# Fitting a helical minibinder to a bacterial PAS domain protein

How does a small helical protein grip a surface whose charged and polar groups are already well served by water? This site on a bacterial PAS domain-containing protein mixes such groups with exposed phenylalanines, so a partner has to cover the rings while compensating the polar atoms it buries.

Target sequence: MLDGMTEQIVRIMYENLPVEIMVIDAEDEIISWNKHDTRLFKRPMTAMGIDFRTYHPADSFAKAEQVIFEMKQGRRDKASFWFDLKIDTNSTERKVLVEFYALRDYNGKYLGCMQCTQDIEDIRHVQGEQRLSEDPRYESLRSVG

Starting binder, 77 residues: MSEADIALAKEMWKIYKKLLERIFEHGFDDLGSDLAIAFFNLYMALKNGEIDGEEARRRFNEMMAEYRRRFEEAKGQ

A model of the two together, with the target as the first chain:
Amino acid sequence: MLDGMTEQIVRIMYENLPVEIMVIDAEDEIISWNKHDTRLFKRPMTAMGIDFRTYHPADSFAKAEQVIFEMKQGRRDKASFWFDLKIDTNSTERKVLVEFYALRDYNGKYLGCMQCTQDIEDIRHVQGEQRLSEDPRYESLRSVG
Amino acid sequence: MSEADIALAKEMWKIYKKLLERIFEHGFDDLGSDLAIAFFNLYMALKNGEIDGEEARRRFNEMMAEYRRRFEEAKGQ
Repeated sequence: MLDGMTEQIVRIMYENLPVEIMVIDAEDEIISWNKHDTRLFKRPMTAMGIDFRTYHPADSFAKAEQVIFEMKQGRRDKASFWFDLKIDTNSTERKVLVEFYALRDYNGKYLGCMQCTQDIEDIRHVQGEQRLSEDPRYESLRSVG
Repeated sequence: MSEADIALAKEMWKIYKKLLERIFEHGFDDLGSDLAIAFFNLYMALKNGEIDGEEARRRFNEMMAEYRRRFEEAKGQ
């Protein structure tokens, strides 16, 4: 139940979250993602229902397998890691944060996993404060801490 | 990848995951990591067109036989 939210508002909100989301079910199949046009890790429409390992980065594959296993066993609810990635034609590396969150029903049964990805390069350099009353151009940045 | 390669990959994922879960359940984390790496390399070779489906199936069967053997050896120690 989403309180007073319409289905349209939920879909627009999901698409516009400042976090790149991909969701797998308990069978490891991809069932949803947001930000269809702006993702760092593109997902074609044919990815729906496919095992997420088809699209997984090579250099963390073994660790990801262990994380998912631990989540299925109920021993882990979250994992976080970060790495440098060349994501534009400038070949400039950017720091990317990836997090896994186990999705569980109210009885603790594993329903799947939500993968959250953020380009944090600009945020990790933020210093000091910029408050809303001083400069409204700050809307696209996230404050750390 | 062709439709046949996609179907093969789905079958391989199911079989591989079953063994991997058993290995991790026994606490054999290094063995499980080795299997995951071996499988990933095989899958990428198929996905990138470096091998065809017939060769992928052959290598997969050899890989699974080897890791089942190592799993049984690890349980016996």

All structures and binding effects here are computed, and experiments might show something different.

Initially, the binder's first helix runs past target Asp51, Arg53, Glu65 and Phe69, while its second lies over target Thr54, Ala58, Phe61 and Ala62. Each step edits the template, meaning the best binder so far.

## Step 1: Leu20Lys and Phe24Glu

In helix 1, Leu20 rests against target Glu65, and Phe24 against target Glu65, Gln66 and Phe69. Predicted affinity after both become charged stands below that of the template, which is kept. The variant cannot be placed reliably, but losing hydrophobic cover over this target helix is a plausible cost.

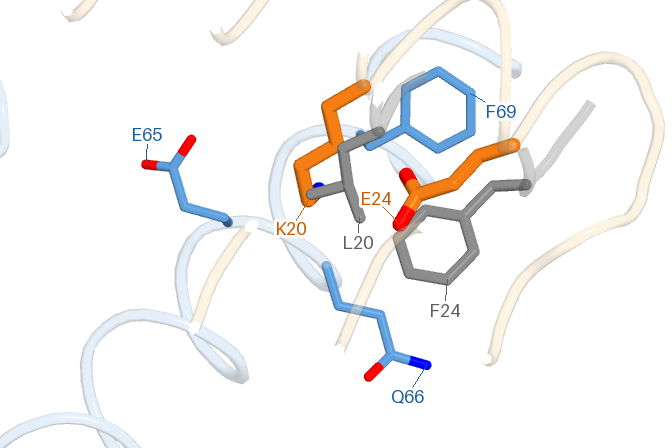
Leu20Lys and Phe24Glu beside target Glu65, Gln66 and Phe69, with old side chains gray, new ones orange and target residues blue. Dashes in these pictures mark polar contacts in a single prediction; some don't hold up in repeat predictions, and the text doesn't count them.

## Step 2: Ile37Glu and Phe40Leu

In helix 2, Ile37 grazes target Ala62, and Phe40 lies on target Ala58 and Phe61. As I read the prediction, this pair is a loss for binding. No dependable binding mode emerges; either the missing ring or a carboxylate near a nonpolar patch could be responsible.

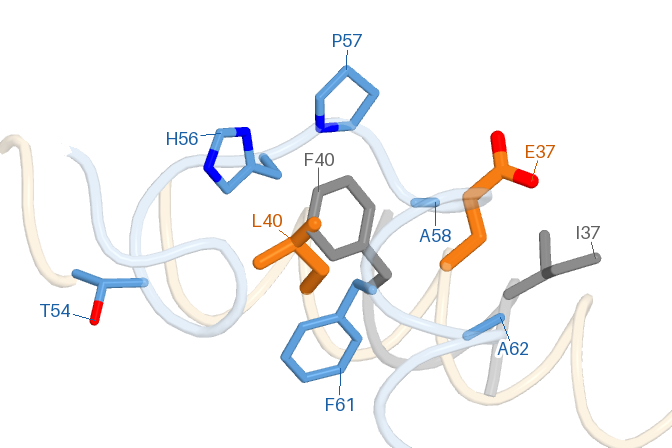
Ile37Glu and Phe40Leu near target Pro57, Ala58, Phe61 and Ala62.

## Step 3: Ser33Phe

Ser33, in helix 2, only brushes target Ala62. If Ser33Phe is engineered into this binder, the target is expected to find it a far looser partner. The resulting geometry is uncertain, though I suspect a phenyl ring needs more room than this spot offers. Serine stays.

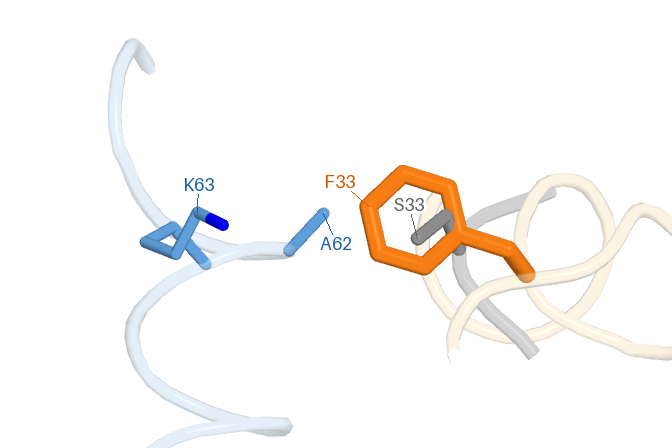
Ser33Phe laid onto the earlier design's pose, near target Ala62 and Lys63.

## Step 4: Trp13Ile and Gly76Ser

Trp13, in helix 1, contacts target Asp51, Arg53 and Phe61, while Gly76, in helix 3, has no lasting partner on the target. For this variant, computed affinity rises relative to the template, and both edits are carried forward.

Ile13 keeps only the contact with target Asp51, and Ser76 remains unengaged. A smaller side chain may let helix 1 settle more comfortably, but the two edits' contributions cannot be separated.

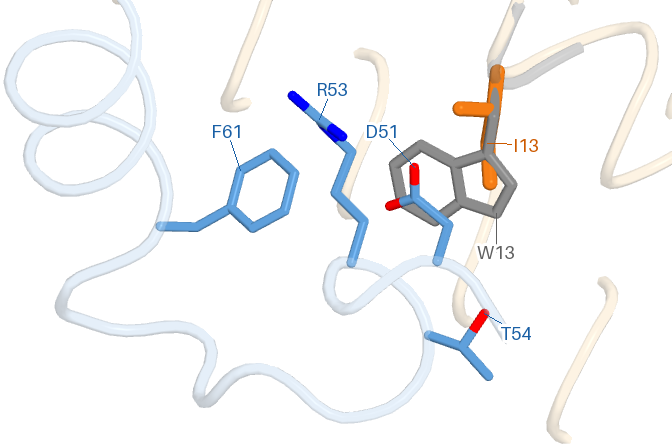
Trp13Ile among target Asp51, Arg53, Thr54 and Phe61.

## Step 5: Leu20Phe and Asp29Ser

Binder Leu20 meets target Glu65, and Asp29, in helix 2, just reaches target Gln66 in this template. On this prediction, the edits would make binding much weaker.

Phe20 still meets target Glu65, but binder Phe24 no longer does, and Ser29 leaves the interface. The added ring may crowd its neighbor, although losing the aspartate could also matter.

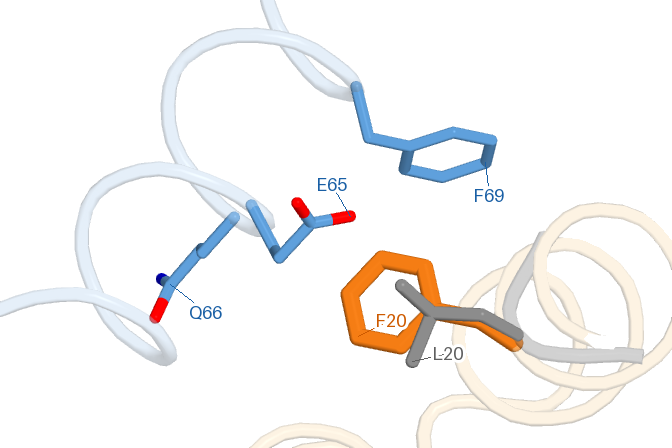
Leu20Phe facing target Glu65, Gln66 and Phe69.

## Step 6: Ile13Val and Phe39Val

Binder Ile13 leans on target Asp51, and Phe39, in helix 2, skims target Phe61. With valine at both positions, modelled affinity stands below the template's.

Val13 reaches target Asp51 and Arg53, while Val39 disengages. Helix 1 gains contacts through Lys10 and Tyr16, but in helix 2, Ala36 leaves target Phe61, and Tyr43 and Lys47 lose their hydrogen bonds to target Thr54. It looks like a poor trade between the helices.

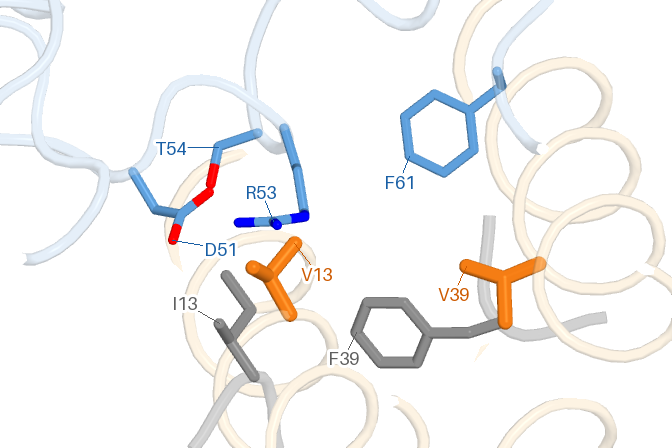
Ile13Val and Phe39Val with target Asp51, Arg53, Thr54 and Phe61.

## Step 7: Ala36Val and Phe39Met

Binder Ala36 nestles against target Phe61 and Ala62, with binder Phe39 at the edge of the same ring. To my eye, the predicted result is a large loss for binding.

Val36 additionally reaches target Glu65, Met39 grazes target Ile50, and the binder shifts. Its first helix moves toward target Thr46, Met48 and Ile50, giving up packing against target Asp51, Arg53 and Glu65. Valine may be acting as a wedge, though methionine could share the blame.

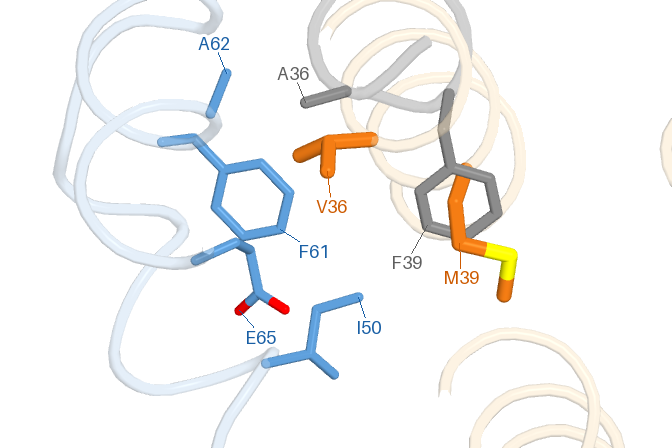
Ala36Val and Phe39Met with target Ile50, Phe61, Ala62 and Glu65.

## Step 8: Leu20His and Ala36Val

Binder Leu20 covers target Glu65, and binder Ala36 sits on target Phe61 and Ala62. With these edits built in, the target is predicted to find the binder a much looser partner.

There is no trustworthy complex to inspect. Both variants containing Val36 fare badly, which suggests crowding, but a polar imidazole at position 20 may carry its own cost.

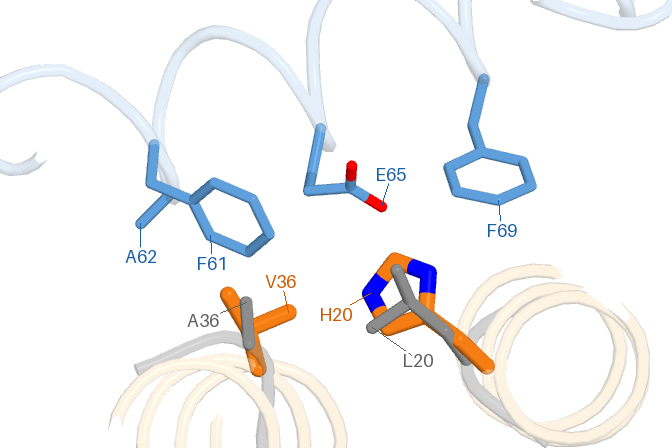
Leu20His and Ala36Val near target Phe61, Ala62, Glu65 and Phe69.

## Step 9: Phe40Tyr

Binder Phe40 lies across target Pro57, Ala58 and Phe61. For the Phe40Tyr variant, predicted affinity rises, and it becomes the template.

The ring keeps its contacts, and the new hydroxyl hydrogen-bonds to the backbone of target His56 and Ala58. Loops often leave backbone groups available, and tyrosine probably helps by satisfying these without sacrificing aromatic packing.

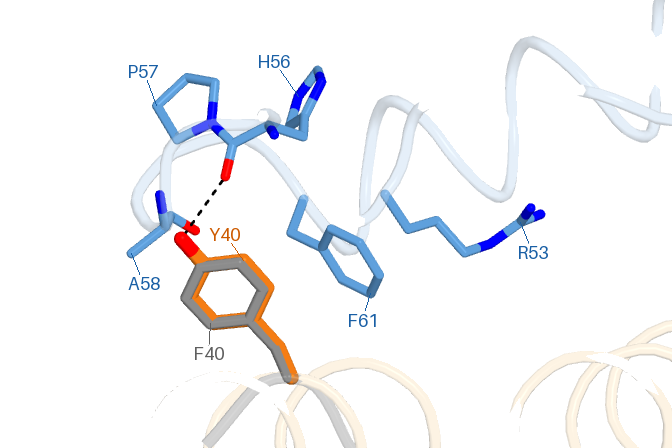
Phe40Tyr beside target His56, Pro57, Ala58 and Phe61.

## Step 10: Lys17Tyr and Tyr43Arg

Lys17, in helix 1, forms a salt bridge with target Asp28 and a hydrogen bond to the backbone of target Glu27, despite the target's positive Arg53 and Lys72 nearby. Binder Tyr43 rests on target Thr54 and hydrogen-bonds to it. By this calculation, the edits would weaken binding.

Tyr17 retains only packing against target Arg53, whose backbone now bonds to binder Arg43. Binder Tyr40 and Lys47 lose their bonds to target His56 and Thr54, respectively. The lost polar pairings seem to outweigh any relief from repulsion.

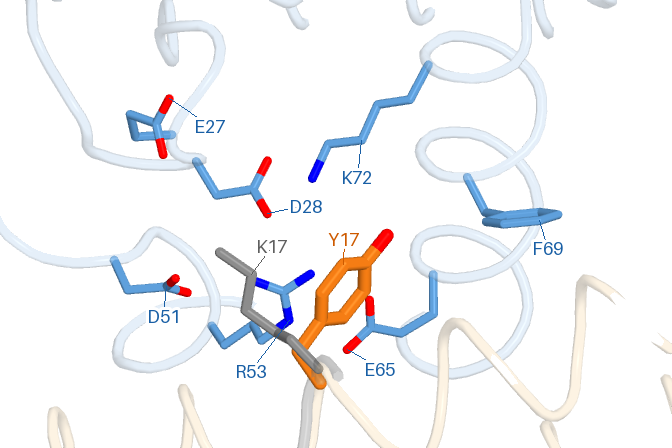
Lys17Tyr among target Glu27, Asp28, Arg53 and Lys72.

## Step 11: Tyr16Phe

Tyr16, in helix 1, lies against target Glu65 and hydrogen-bonds to it. Computed affinity after Tyr16Phe stands far below that of the template.

Phe16 preserves the packing but cannot make the bond. Only a hydroxyl has gone, so the likely cost is a partly covered carboxylate deprived of its donor.

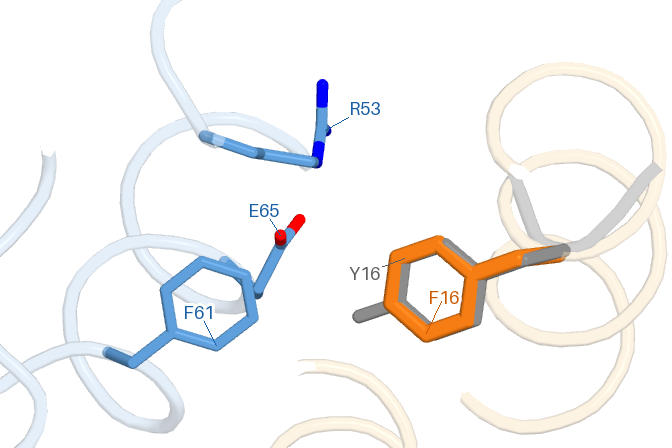
Tyr16Phe with target Arg53, Phe61 and Glu65.

## Step 12: Ile37Thr

Binder Ile37 now sits against target Ala62. The way I see the prediction, Ile37Thr is a non-event for binding, and the template keeps isoleucine. Thr37 makes only glancing contact with that alanine, suggesting that this packing contributes little.

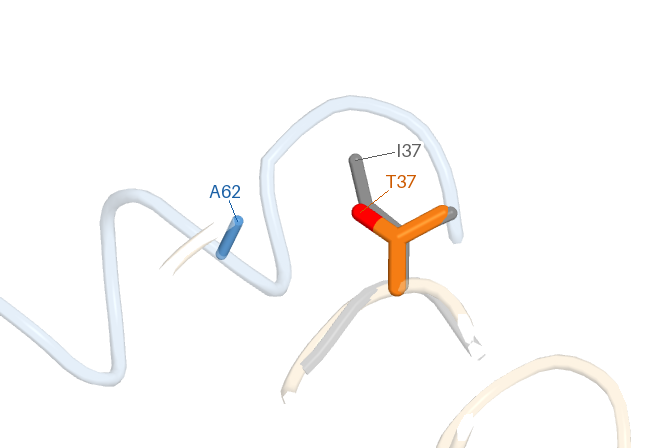
Ile37Thr next to target Ala62.

## Step 13: Leu20Phe and Tyr43Gly

Binder Leu20 touches target Glu65, while binder Tyr43 holds target Thr54 through packing and a hydrogen bond. Given these edits, the target is expected to find the binder a far looser partner.

Gly43 offers no contact. Phe20 stays on target Glu65 and, as in step 5, binder Phe24 loses it, again hinting at crowding. Glycine may also destabilize helix 2. A new salt bridge from binder Glu21 to target Lys72 apparently cannot compensate.

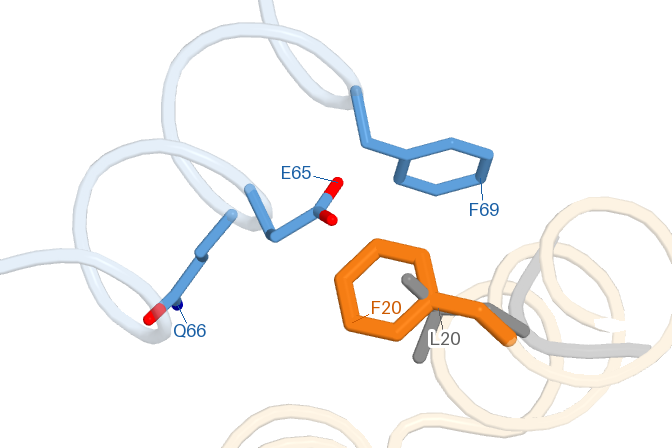
Leu20Phe alongside target Glu65, Gln66 and Phe69.

## Step 14: Ala36Gly and Ile37Ser

Binder Ala36 fits against target Phe61 and Ala62, and binder Ile37 shares the latter. For this variant, modelled affinity falls steeply relative to the template.

Both new residues hardly reach the target. Binder Phe39 settles onto target Phe61, but binder Tyr40 loses its bond to target His56. At target Thr54, binder Tyr43 switches its bond to the backbone and binder Lys47 loses its own. Lost packing and a floppier helix are both plausible causes.

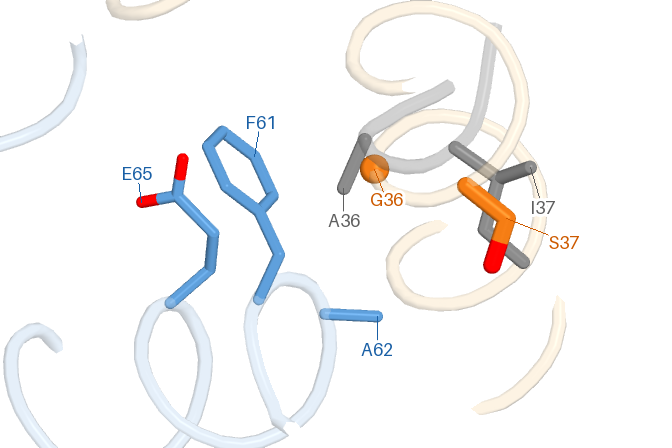
Ala36Gly and Ile37Ser opposite target Phe61, Ala62 and Glu65.

## Step 15: Glu25His and Asp29Thr

Glu25, in helix 1, lies on target Phe69, and binder Asp29 hydrogen-bonds to target Gln66. On this prediction, the edits would leave binding about the same, and neither is adopted.

His25 brushes target Phe69 and Gln73, Thr29 brushes target Gln66, and binder Ile37 slips off target Ala62. These contacts appear to be dispensable.

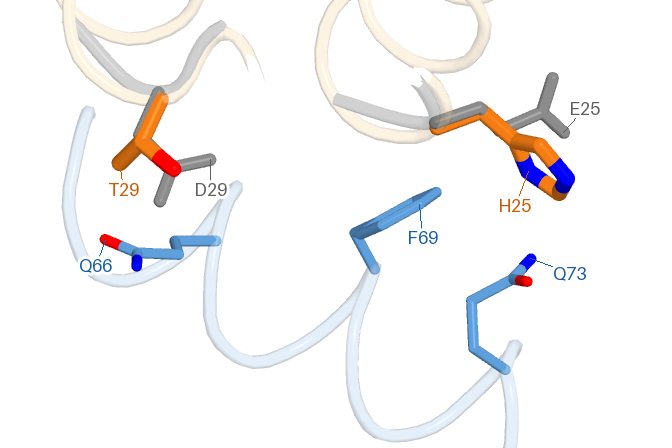
Glu25His and Asp29Thr near target Gln66, Phe69 and Gln73.

## Step 16: Glu11Arg and Asp34Glu

Neither Glu11, in helix 1, nor Asp34, in helix 2, consistently touches the target. Predicted affinity after these edits stands above that of the template, so both are carried forward.

The new residues also stay out of contact, while binder Met44 comes to rest on target Thr54. The contacts do not really explain the gain. Altered charge balance or glutamate's greater helix propensity might contribute.

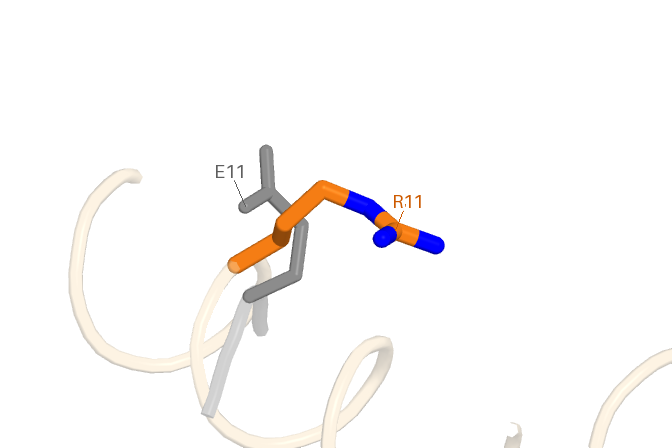
Glu11Arg, with no target residue close enough to draw.

## Step 17: Ile13Val

Binder Ile13, which abuts target Asp51, is now edited alone. I read the computed result as a loss for binding.

Val13 only skims target Asp51 and Arg53. Together with steps 4 and 6, this suggests a preferred size, with valine too short and tryptophan possibly too bulky.

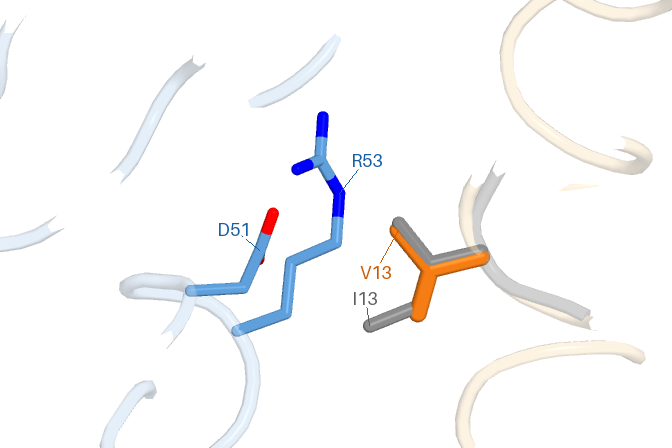
Ile13Val beside target Asp51 and Arg53.

## Step 18: Leu20Ile

Binder Leu20 lies along target Glu65. If its isomer isoleucine is put there, the target is predicted to find the binder a looser partner.

Ile20 keeps that contact. Binder Lys17 gains a bond to the backbone of target Glu27, while binder Asp29 loses its bond to target Gln66. That exchange explains little; branching nearer the backbone may simply fit less well.

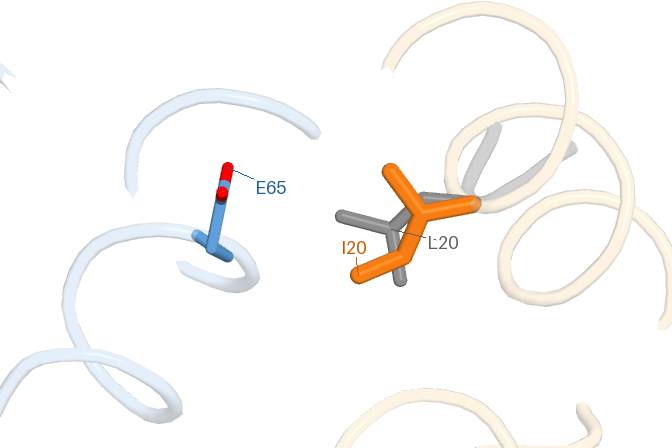
Leu20Ile against target Glu65.

## Step 19: Asp29Trp and Met44Val

In helix 2, Asp29 hydrogen-bonds to target Gln66 and Met44 touches target Thr54. For this variant, expected affinity falls, and the template is retained.

Trp29 spreads over target Gln66 and Phe69 without the hydrogen bond, and Val44 loses touch with the target. Since step 15 tolerates losing that bond, I suspect tryptophan's bulk or valine's shorter reach.

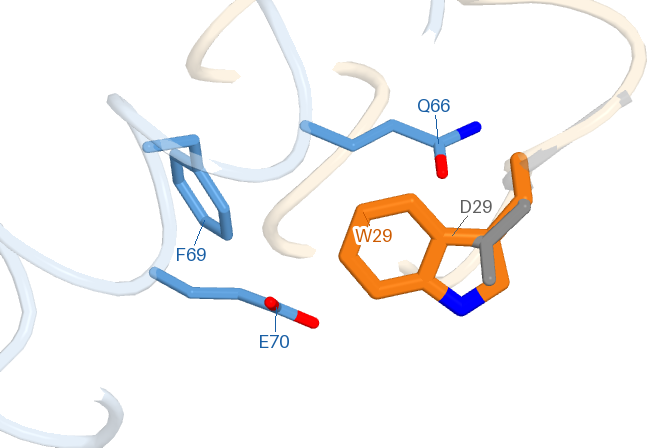
Asp29Trp near target Gln66, Phe69 and Glu70.

## The design with Glu11Arg, Trp13Ile, Asp34Glu, Phe40Tyr and Gly76Ser

Best design overall: MSEADIALAKRMIKIYKKLLERIFEHGFDDLGSELAIAFYNLYMALKNGEIDGEEARRRFNEMMAEYRRRFEEAKSQ

This is the template from step 16. It is predicted to bind far better than the starting design, and its interface is modelled with confidence.

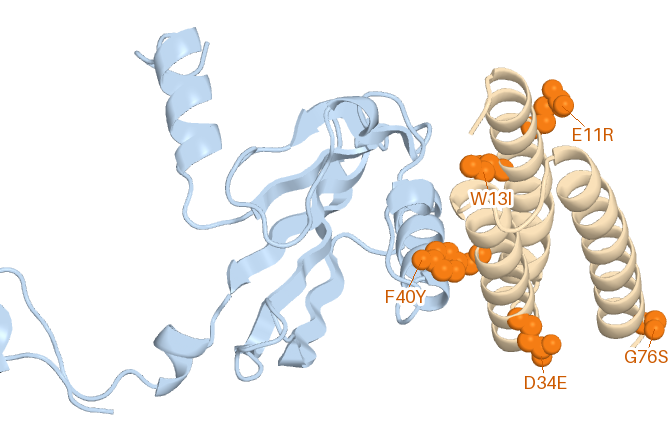
The whole final complex, target pale blue and binder pale orange, with side chains that differ from the start as orange spheres.

## What this target wants from a binder

On binder helix 1, the predictions favor tyrosine at 16, donating a hydrogen bond to target Glu65, with leucine at 20 and phenylalanine at 24 together covering target Glu65, Gln66 and Phe69. They prefer a medium-sized isoleucine at 13 and appear to favor lysine at 17, paired with target Asp28.

On helix 2, they favor compact residues facing target Ala62, serine at 33 and alanine at 36, and a tyrosine at 40 that reaches the target loop's backbone. Binder Tyr43, Met44 and Lys47 gather around target Thr54. Positions 25, 29 and 37 tolerate some polar substitutions. The evidence is cleanest at 13, 16, 20, 33, 37 and 40, each of which is edited alone.

The predictions argue against removing the hydroxyl at 16, shortening 13 to valine, reshaping 20 or putting a large ring at 33. More tentatively, they discourage charge at 24, anything larger or smaller than alanine at 36, and extra packing bought at the expense of the hydrogen bonds to target Thr54.